# Reading a nanobody interface, one mutant at a time

The target, a ubiquitin-like domain-containing protein from Endopterygota: MIITLKNLQQQTFTIEIDPSKTVKDLKDKIEAQEKYPALHQKLIYAGKILVDDDPLTQYNIDEKKFIVVMVSKPKVAETSTSNTDDAAKERTRYF

The starting nanobody: QVQLQESGGGLVQAGGSLRLSCAASGNSEVRELMGWYRQAPGKEREFVAAILRGGITFYADSVKGRFTISRDNAKNTVYLQMNSLKPEDTAVYYCASMTEPYWGQGTQVTVSS

Structure prediction before any mutation:
Amino acid sequence: MIITLKNLQQQTFTIEIDPSKTVKDLKDKIEAQEKYPALHQKLIYAGKILVDDDPLTQYNIDEKKFIVVMVSKPKVAETSTSNTDDAAKERTRYF
Amino acid sequence: QVQLQESGGGLVQAGGSLRLSCAASGNSEVRELMGWYRQAPGKEREFVAAILRGGITFYADSVKGRFTISRDNAKNTVYLQMNSLKPEDTAVYYCASMTEPYWGQGTQVTVSS
């Protein structure tokens, strides 16, 4: 299926993905194509925040509608054990 | 047919407050994710704040702690309370549905020093 996404700047892009894949798989494809870190993505469809382990079919995505992608910058201690980036202090972005 | 209607803009001194309103009429699907954008002269439109139907809120870093988005589902209205206003907040503020291609006409906010 072809999913249309819309970012906070109202720019649209498309991702082709097998609908049997998970939301996490979709986030990984978005990262590969648009360079939005998958861990910092929130995907919103039909008033819901999409959950990583759910198959895309669970949300009944209409290819004529948008999934909204929001990308946050991590706050310094957001992911306490991952590659925390102290330089992000100057560019912390809050949705 | 959907209409988004902004109100509450105006001229205010720095440090002052304004409350913007966005009334949505027509189809209820526009209320799934509603938000505010702003555009200063000669700049690109930027995200300000958004609210989900369930009440979860999102803010741009530049307005966090100063602006509060809220909604009244019975009135189909979204509000932006703007406190501690700065001259940098001067812009046309647009209400938008973020899941559908609907925009308001904009309301001018001017913050004088």

The site centres on the target's hydrophobic Ile44, Val68 and Met70, bordered by loops carrying Leu8, Ala46, Gly47 and Lys65, and by the C-terminal Tyr94 and Phe95. Numbering runs sequentially along each chain rather than following an antibody scheme.

All structures and binding changes here are computed, and none is confirmed by measurement. Each mutant is built on and compared with the reference, the best design so far. Every substitution is in the binder.

## 1. Position 58

Q: What is the predicted binding consequence of Phe58→Leu?

A: Reduced binding. In CDR2, Phe58 lies against the target's Lys42, Ile44, Met70 and Phe95. The leucine mutant cannot be placed reliably, so any need for the broad ring is only an inference. The reference stays.

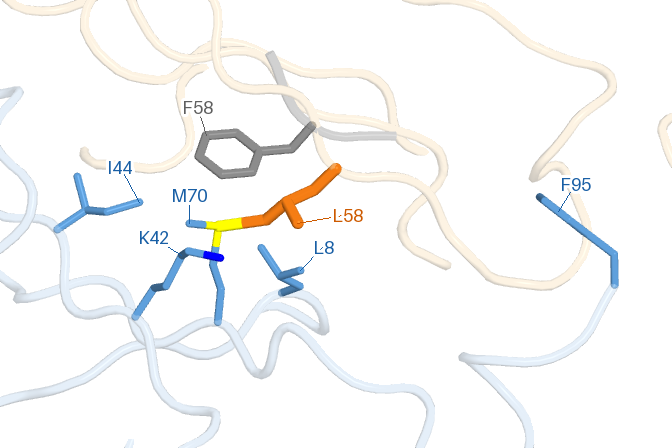
Phe58→Leu near the target's Ile44, Met70 and Phe95, with the old side chain gray, the new one orange and target residues blue. In every panel, a dashed line is a polar contact in that particular model; only those that persist from model to model count as bonds in the text.

## 2. Position 53

Q: Is Arg53→Ile predicted to compromise binding?

A: No, it strengthens it in the model. This CDR2 arginine only grazes the target's Ala46, and isoleucine finds no lasting partner. The binder's Ile56 newly meets the target's Ile49, so the benefit may be indirect. This mutant becomes the reference.

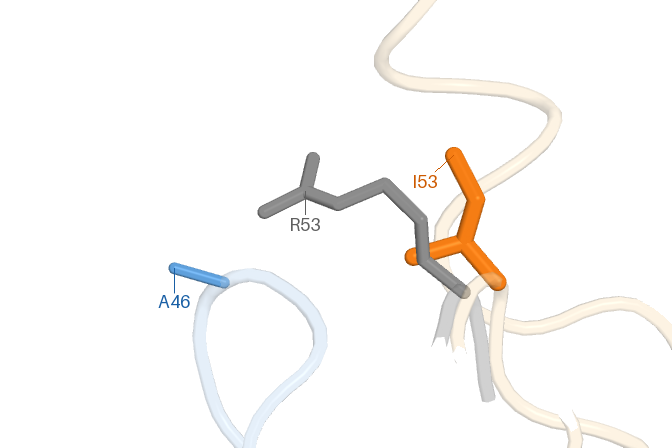
Arg53→Ile with the target's Ala46.

## 3. Position 58

Q: With Ile53 present, how would Phe58→Leu change engagement?

A: It is predicted to weaken engagement greatly. The ring here covers the target's Ile44, Ile49 and Met70. Leucine again leaves the binder's placement uncertain, and is dropped.

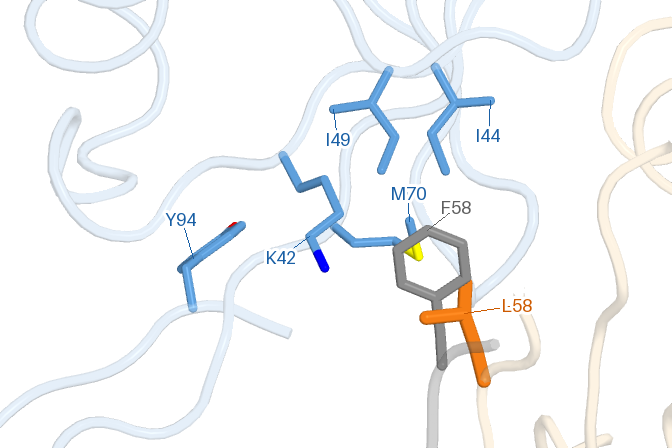
Phe58→Leu near the target's Ile44, Ile49 and Met70.

## 4. Position 52

Q: Is Leu52→Thr an improvement or a regression?

A: A predicted regression. Leu52 in CDR2 rests against the target's Gly47 and Ile49. Threonine merely brushes the target's Ile44 and Gly47, and the binder repositions. A shorter, more polar side chain probably fits this nonpolar surface poorly. Leucine stays.

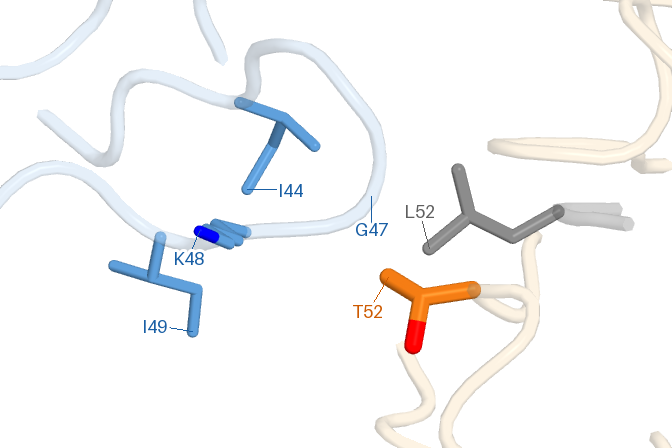
Leu52→Thr with the target's Ile44, Gly47 and Ile49.

## 5. Positions 32 and 99

Q: Weaker or stronger: the binder with Glu32→Asp + Thr99→Asn?

A: Much stronger, by prediction. In CDR1, Asp32 keeps glutamate's contact with the target's Ala46 and adds Gly47. In CDR3, Thr99 hardly reaches the target's Phe66 and Val68, whereas Asn99 hydrogen-bonds to the backbone of Ile44 and Phe66, and also pairs with Phe66 through its own backbone.

The binder's Met98 gains a backbone hydrogen bond to the target's Lys6 and contact with Val68. Its Pro101 meets the target's Phe66, although its Ile56 leaves the target's Ile49. Asparagine's amide plausibly anchors the loop, but the substitutions' contributions cannot be separated. Both enter the reference.

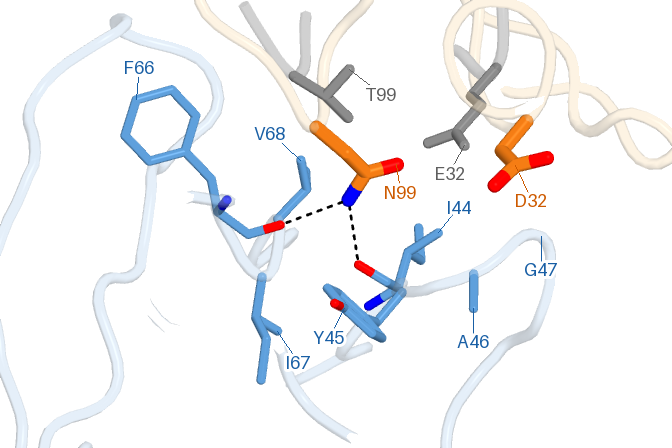
Glu32→Asp + Thr99→Asn with the target's Ile44, Ala46, Gly47 and Phe66.

## 6. Position 99

Q: Does Asn99→Phe affect binding?

A: It seems to: predicted binding weakens sharply. Phenylalanine leans on the target's Phe66 and Val68, but asparagine's hydrogen bonds vanish. The binder moves, losing Asp32's contact with the target's Ala46 and Thr57's bonds to the target's Arg91. Nonpolar contact apparently cannot replace the amide, so Asn99 stays.

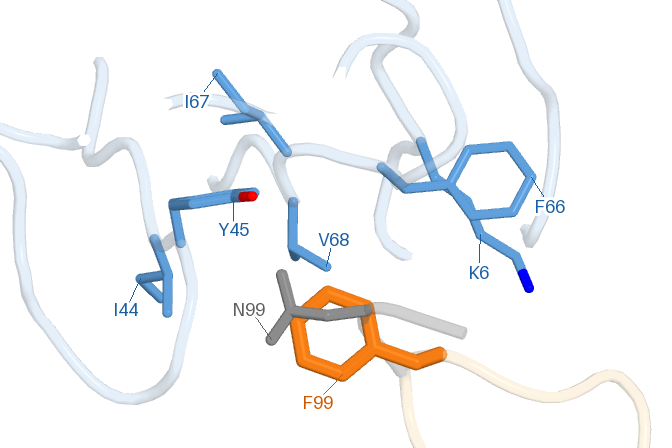
Asn99→Phe with the target's Ile44, Phe66 and Val68.

## 7. Position 100

Q: What does Glu100→Phe mean for binding?

A: Enhanced binding is predicted. This CDR3 glutamate only skims the target's Lys6, Lys65 and Phe66, forming no salt bridge. Phenylalanine settles against Lys65, perhaps using the lysine's hydrocarbon stem, and the binder's Ile56 regains the target's Ile49. Phe100 joins the reference.

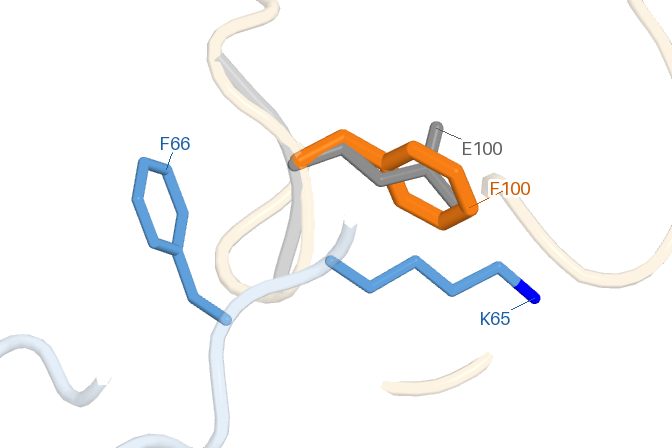
Glu100→Phe with the target's Lys65 and Phe66.

## 8. Positions 32 and 56

Q: Does Asp32→Leu + Ile56→Gly compromise binding?

A: Yes, severely in the model. Leu32 retains contact with the target's Ala46 and Gly47. In CDR2, glycine gives up Ile56's hold on the target's Ile49 and Arg91, while the binder's Leu52 loses the target's Ile44. The missing side chain is a plausible cause, though not isolated. Neither substitution is kept.

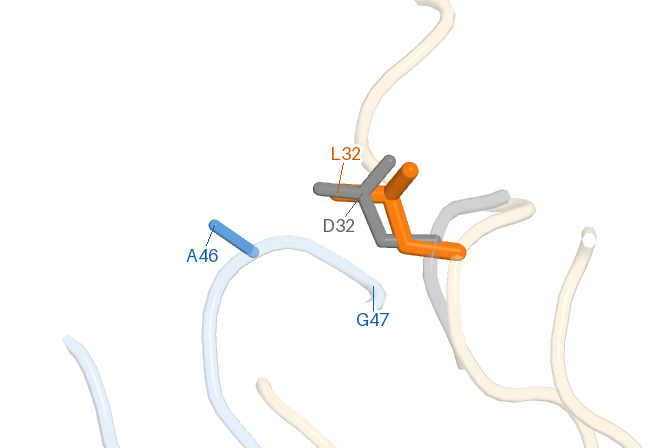
Asp32→Leu with the target's Ala46 and Gly47.

## 9. Positions 99 and 101

Q: How would Asn99→Phe + Pro101→Val change engagement?

A: Predicted engagement weakens greatly. Phe99 trades hydrogen bonds for contact with the target's Ile44, Tyr45 and Val68. Pro101 in CDR3 sits against the target's Phe66, which valine scarcely reaches. The binder's Met98 and Phe100 also lose the target's Val68 and Lys65, respectively. Phe99 is already costly alone, so valine's share is unclear. Both are discarded.

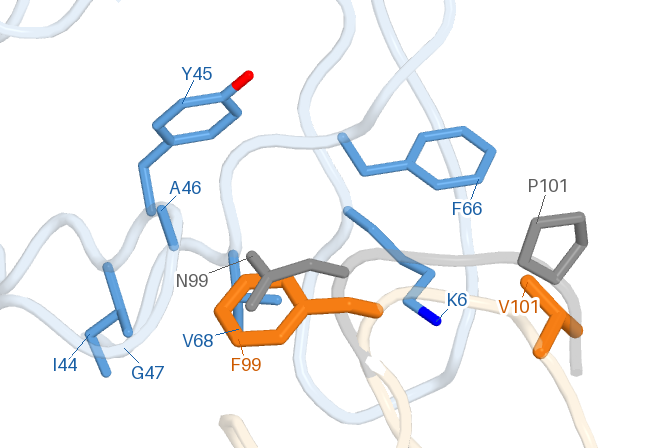
Asn99→Phe + Pro101→Val with the target's Ile44, Tyr45, Phe66 and Val68.

## 10. Position 99

Q: Is Asn99→Leu a step forward or back?

A: A large predicted step back. Leucine touches the target's Val68 but makes none of asparagine's hydrogen bonds. The binder's Leu52 and Met98 lose the target's Ile44 and Val68, respectively. Since leucine is close to asparagine in size, polarity probably matters more than bulk. Asn99 remains.

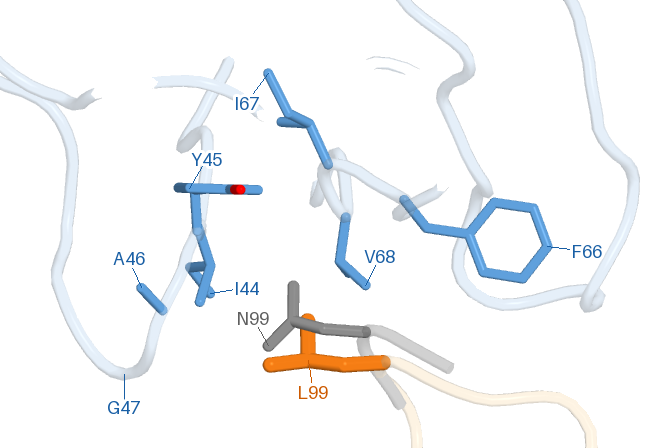
Asn99→Leu with the target's Ile44, Phe66 and Val68.

## 11. Positions 53 and 58

Q: Weaker or stronger: the binder with Ile53→Gln + Phe58→Asp?

A: Far weaker, as computed, with no trustworthy placement. Ile53 only brushes the target's Gly47, while Phe58 contacts its Ile44, Met70, Arg93 and Phe95. A charge would likely suit that largely nonpolar patch poorly, but glutamine's role is unresolved. The reference holds.

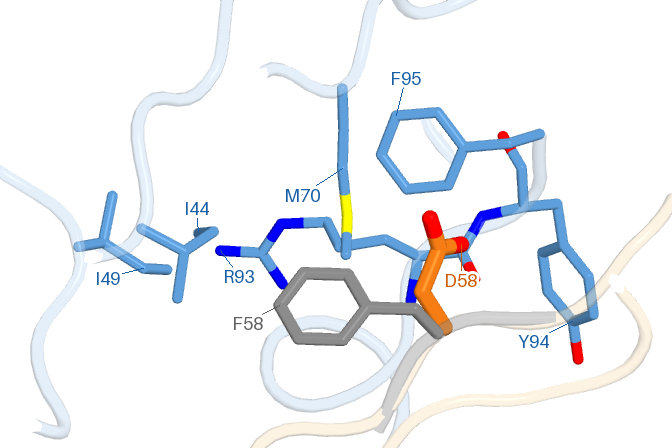
Phe58→Asp, overlaid on the reference's pose, with the target's Ile44, Met70, Arg93 and Phe95.

## 12. Positions 32 and 59

Q: Does Asp32→Ile + Tyr59→Phe affect binding?

A: It appears to: predicted binding falls steeply. Ile32 loosens contact with the target's Ala46 and Gly47. In CDR2, Phe59 preserves tyrosine's contacts with the target's Thr92 and Tyr94 and its backbone bonds to Arg93 and Phe95. The binder's Leu33 loses the target's Ile44, and its Asn99 loses backbone pairing with the target's Phe66. This points tentatively to position 32. Neither substitution survives.

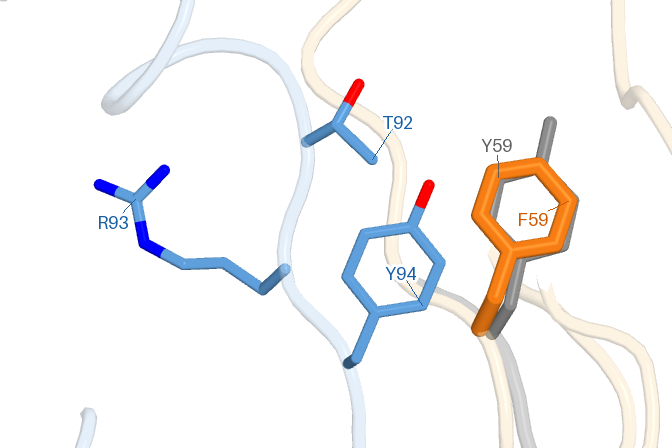
Tyr59→Phe with the target's Thr92, Arg93 and Tyr94.

## 13. Position 58

Q: What is the consequence of Phe58→Leu in the current reference?

A: Greatly reduced binding is predicted. Leucine keeps the target's Met70 and Phe95 but loses Ile44 and Arg93. The ring seems to bridge the central patch and the C-terminal segment, a span leucine cannot cover. Phe58 stays.

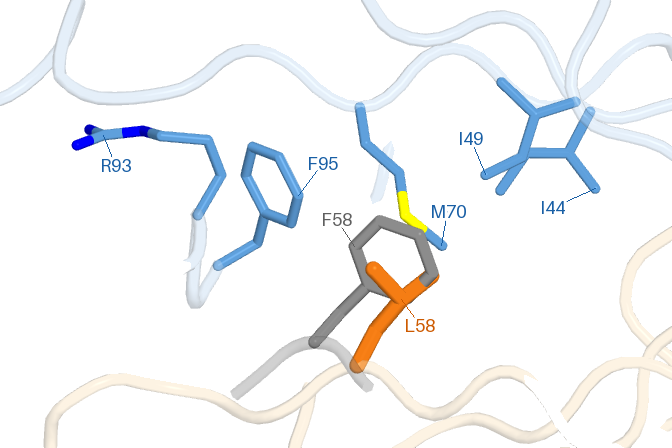
Phe58→Leu with the target's Ile44, Met70, Arg93 and Phe95.

## 14. Position 101

Q: Does Pro101→Thr compromise binding?

A: Yes, heavily, by prediction. Threonine gains a hydrogen bond to the target's Lys6 but abandons Phe66. The binder's Asp61 loses its salt bridge to the target's Lys73, while its Leu52 and Met98 lose the target's Ile44 and Val68. Proline's rigid ring may keep CDR3 in shape, and it is retained.

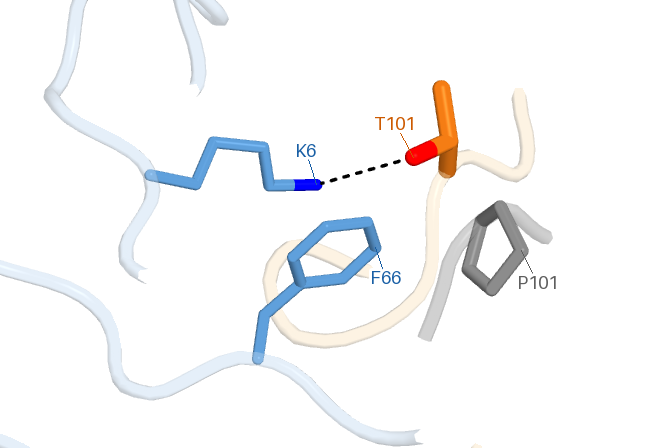
Pro101→Thr with the target's Lys6 and Phe66.

## 15. Position 52

Q: How would Leu52→Phe change engagement?

A: It weakens predicted engagement greatly. Phenylalanine keeps the target's Ile44 and Ile49 but loses Gly47, and the binder's Ile56 parts from Ile49. Together with the threonine result, this suggests that shape matters alongside hydrophobicity. Leu52 remains.

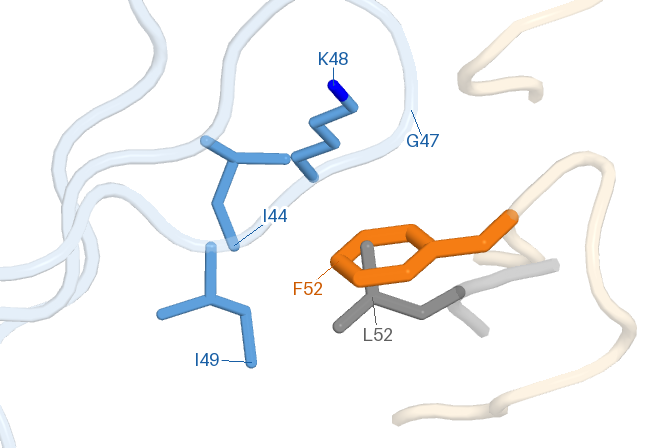
Leu52→Phe with the target's Ile44, Gly47 and Ile49.

## 16. Position 53

Q: Is Ile53→Arg an improvement or a regression?

A: Neither; it is predicted to perform about on par. Isoleucine only grazes the target's Gly47, and arginine makes no persistent contact. Isoleucine's earlier advantage may therefore depend on the surrounding sequence. The reference keeps Ile53.

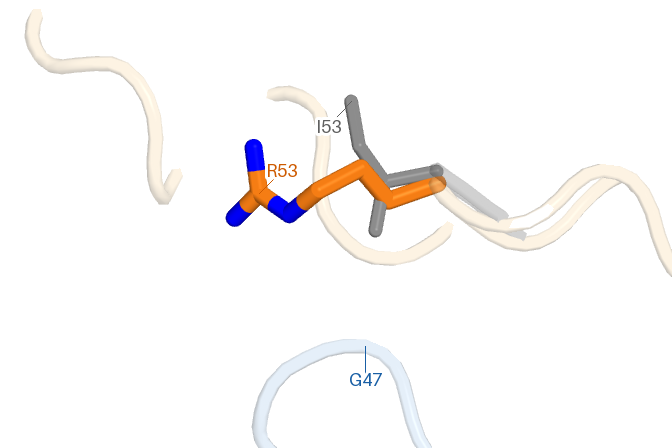
Ile53→Arg with the target's Gly47.

## The resulting design

The best design carries Glu32→Asp + Arg53→Ile + Thr99→Asn + Glu100→Phe. It is predicted to bind far better than the start, through a confidently modelled interface.

Its sequence: QVQLQESGGGLVQAGGSLRLSCAASGNSEVRDLMGWYRQAPGKEREFVAAILIGGITFYADSVKGRFTISRDNAKNTVYLQMNSLKPEDTAVYYCASMNFPYWGQGTQVTVSS

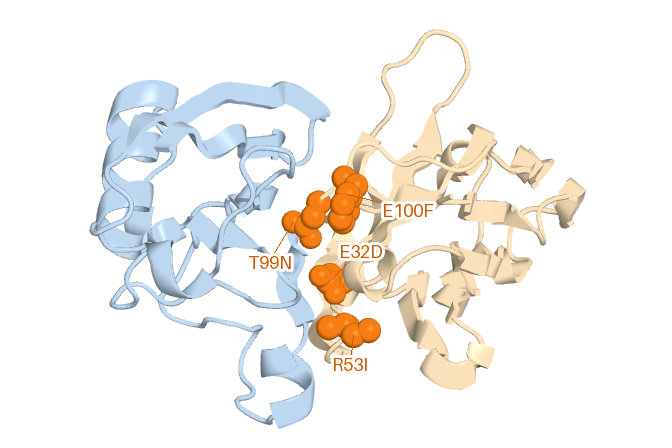
The final complex, with the target pale blue, the binder pale orange and side chains that differ from the start as orange spheres.

## What this target wants

The predictions favor well-fitted nonpolar side chains around the target's Ile44, Ile49 and Met70: an aromatic ring at binder position 58, leucine at 52 and probably isoleucine at 56. In CDR3, they favor asparagine at 99 to hydrogen-bond to the target's backbone, phenylalanine at 100 against its Lys65, and proline at 101 against its Phe66.

The binder's Thr57, Tyr59 and Asp61 pair with the backbone of the target's C-terminal segment, a modelled feature worth preserving. Aspartate suits binder position 32, though it is never tested alone, and position 53 accepts isoleucine or arginine in the final design.

The predictions argue against shrinking Phe58, swapping Leu52 for threonine or phenylalanine, making position 99 hydrophobic, or trading Pro101 for threonine's new hydrogen bond.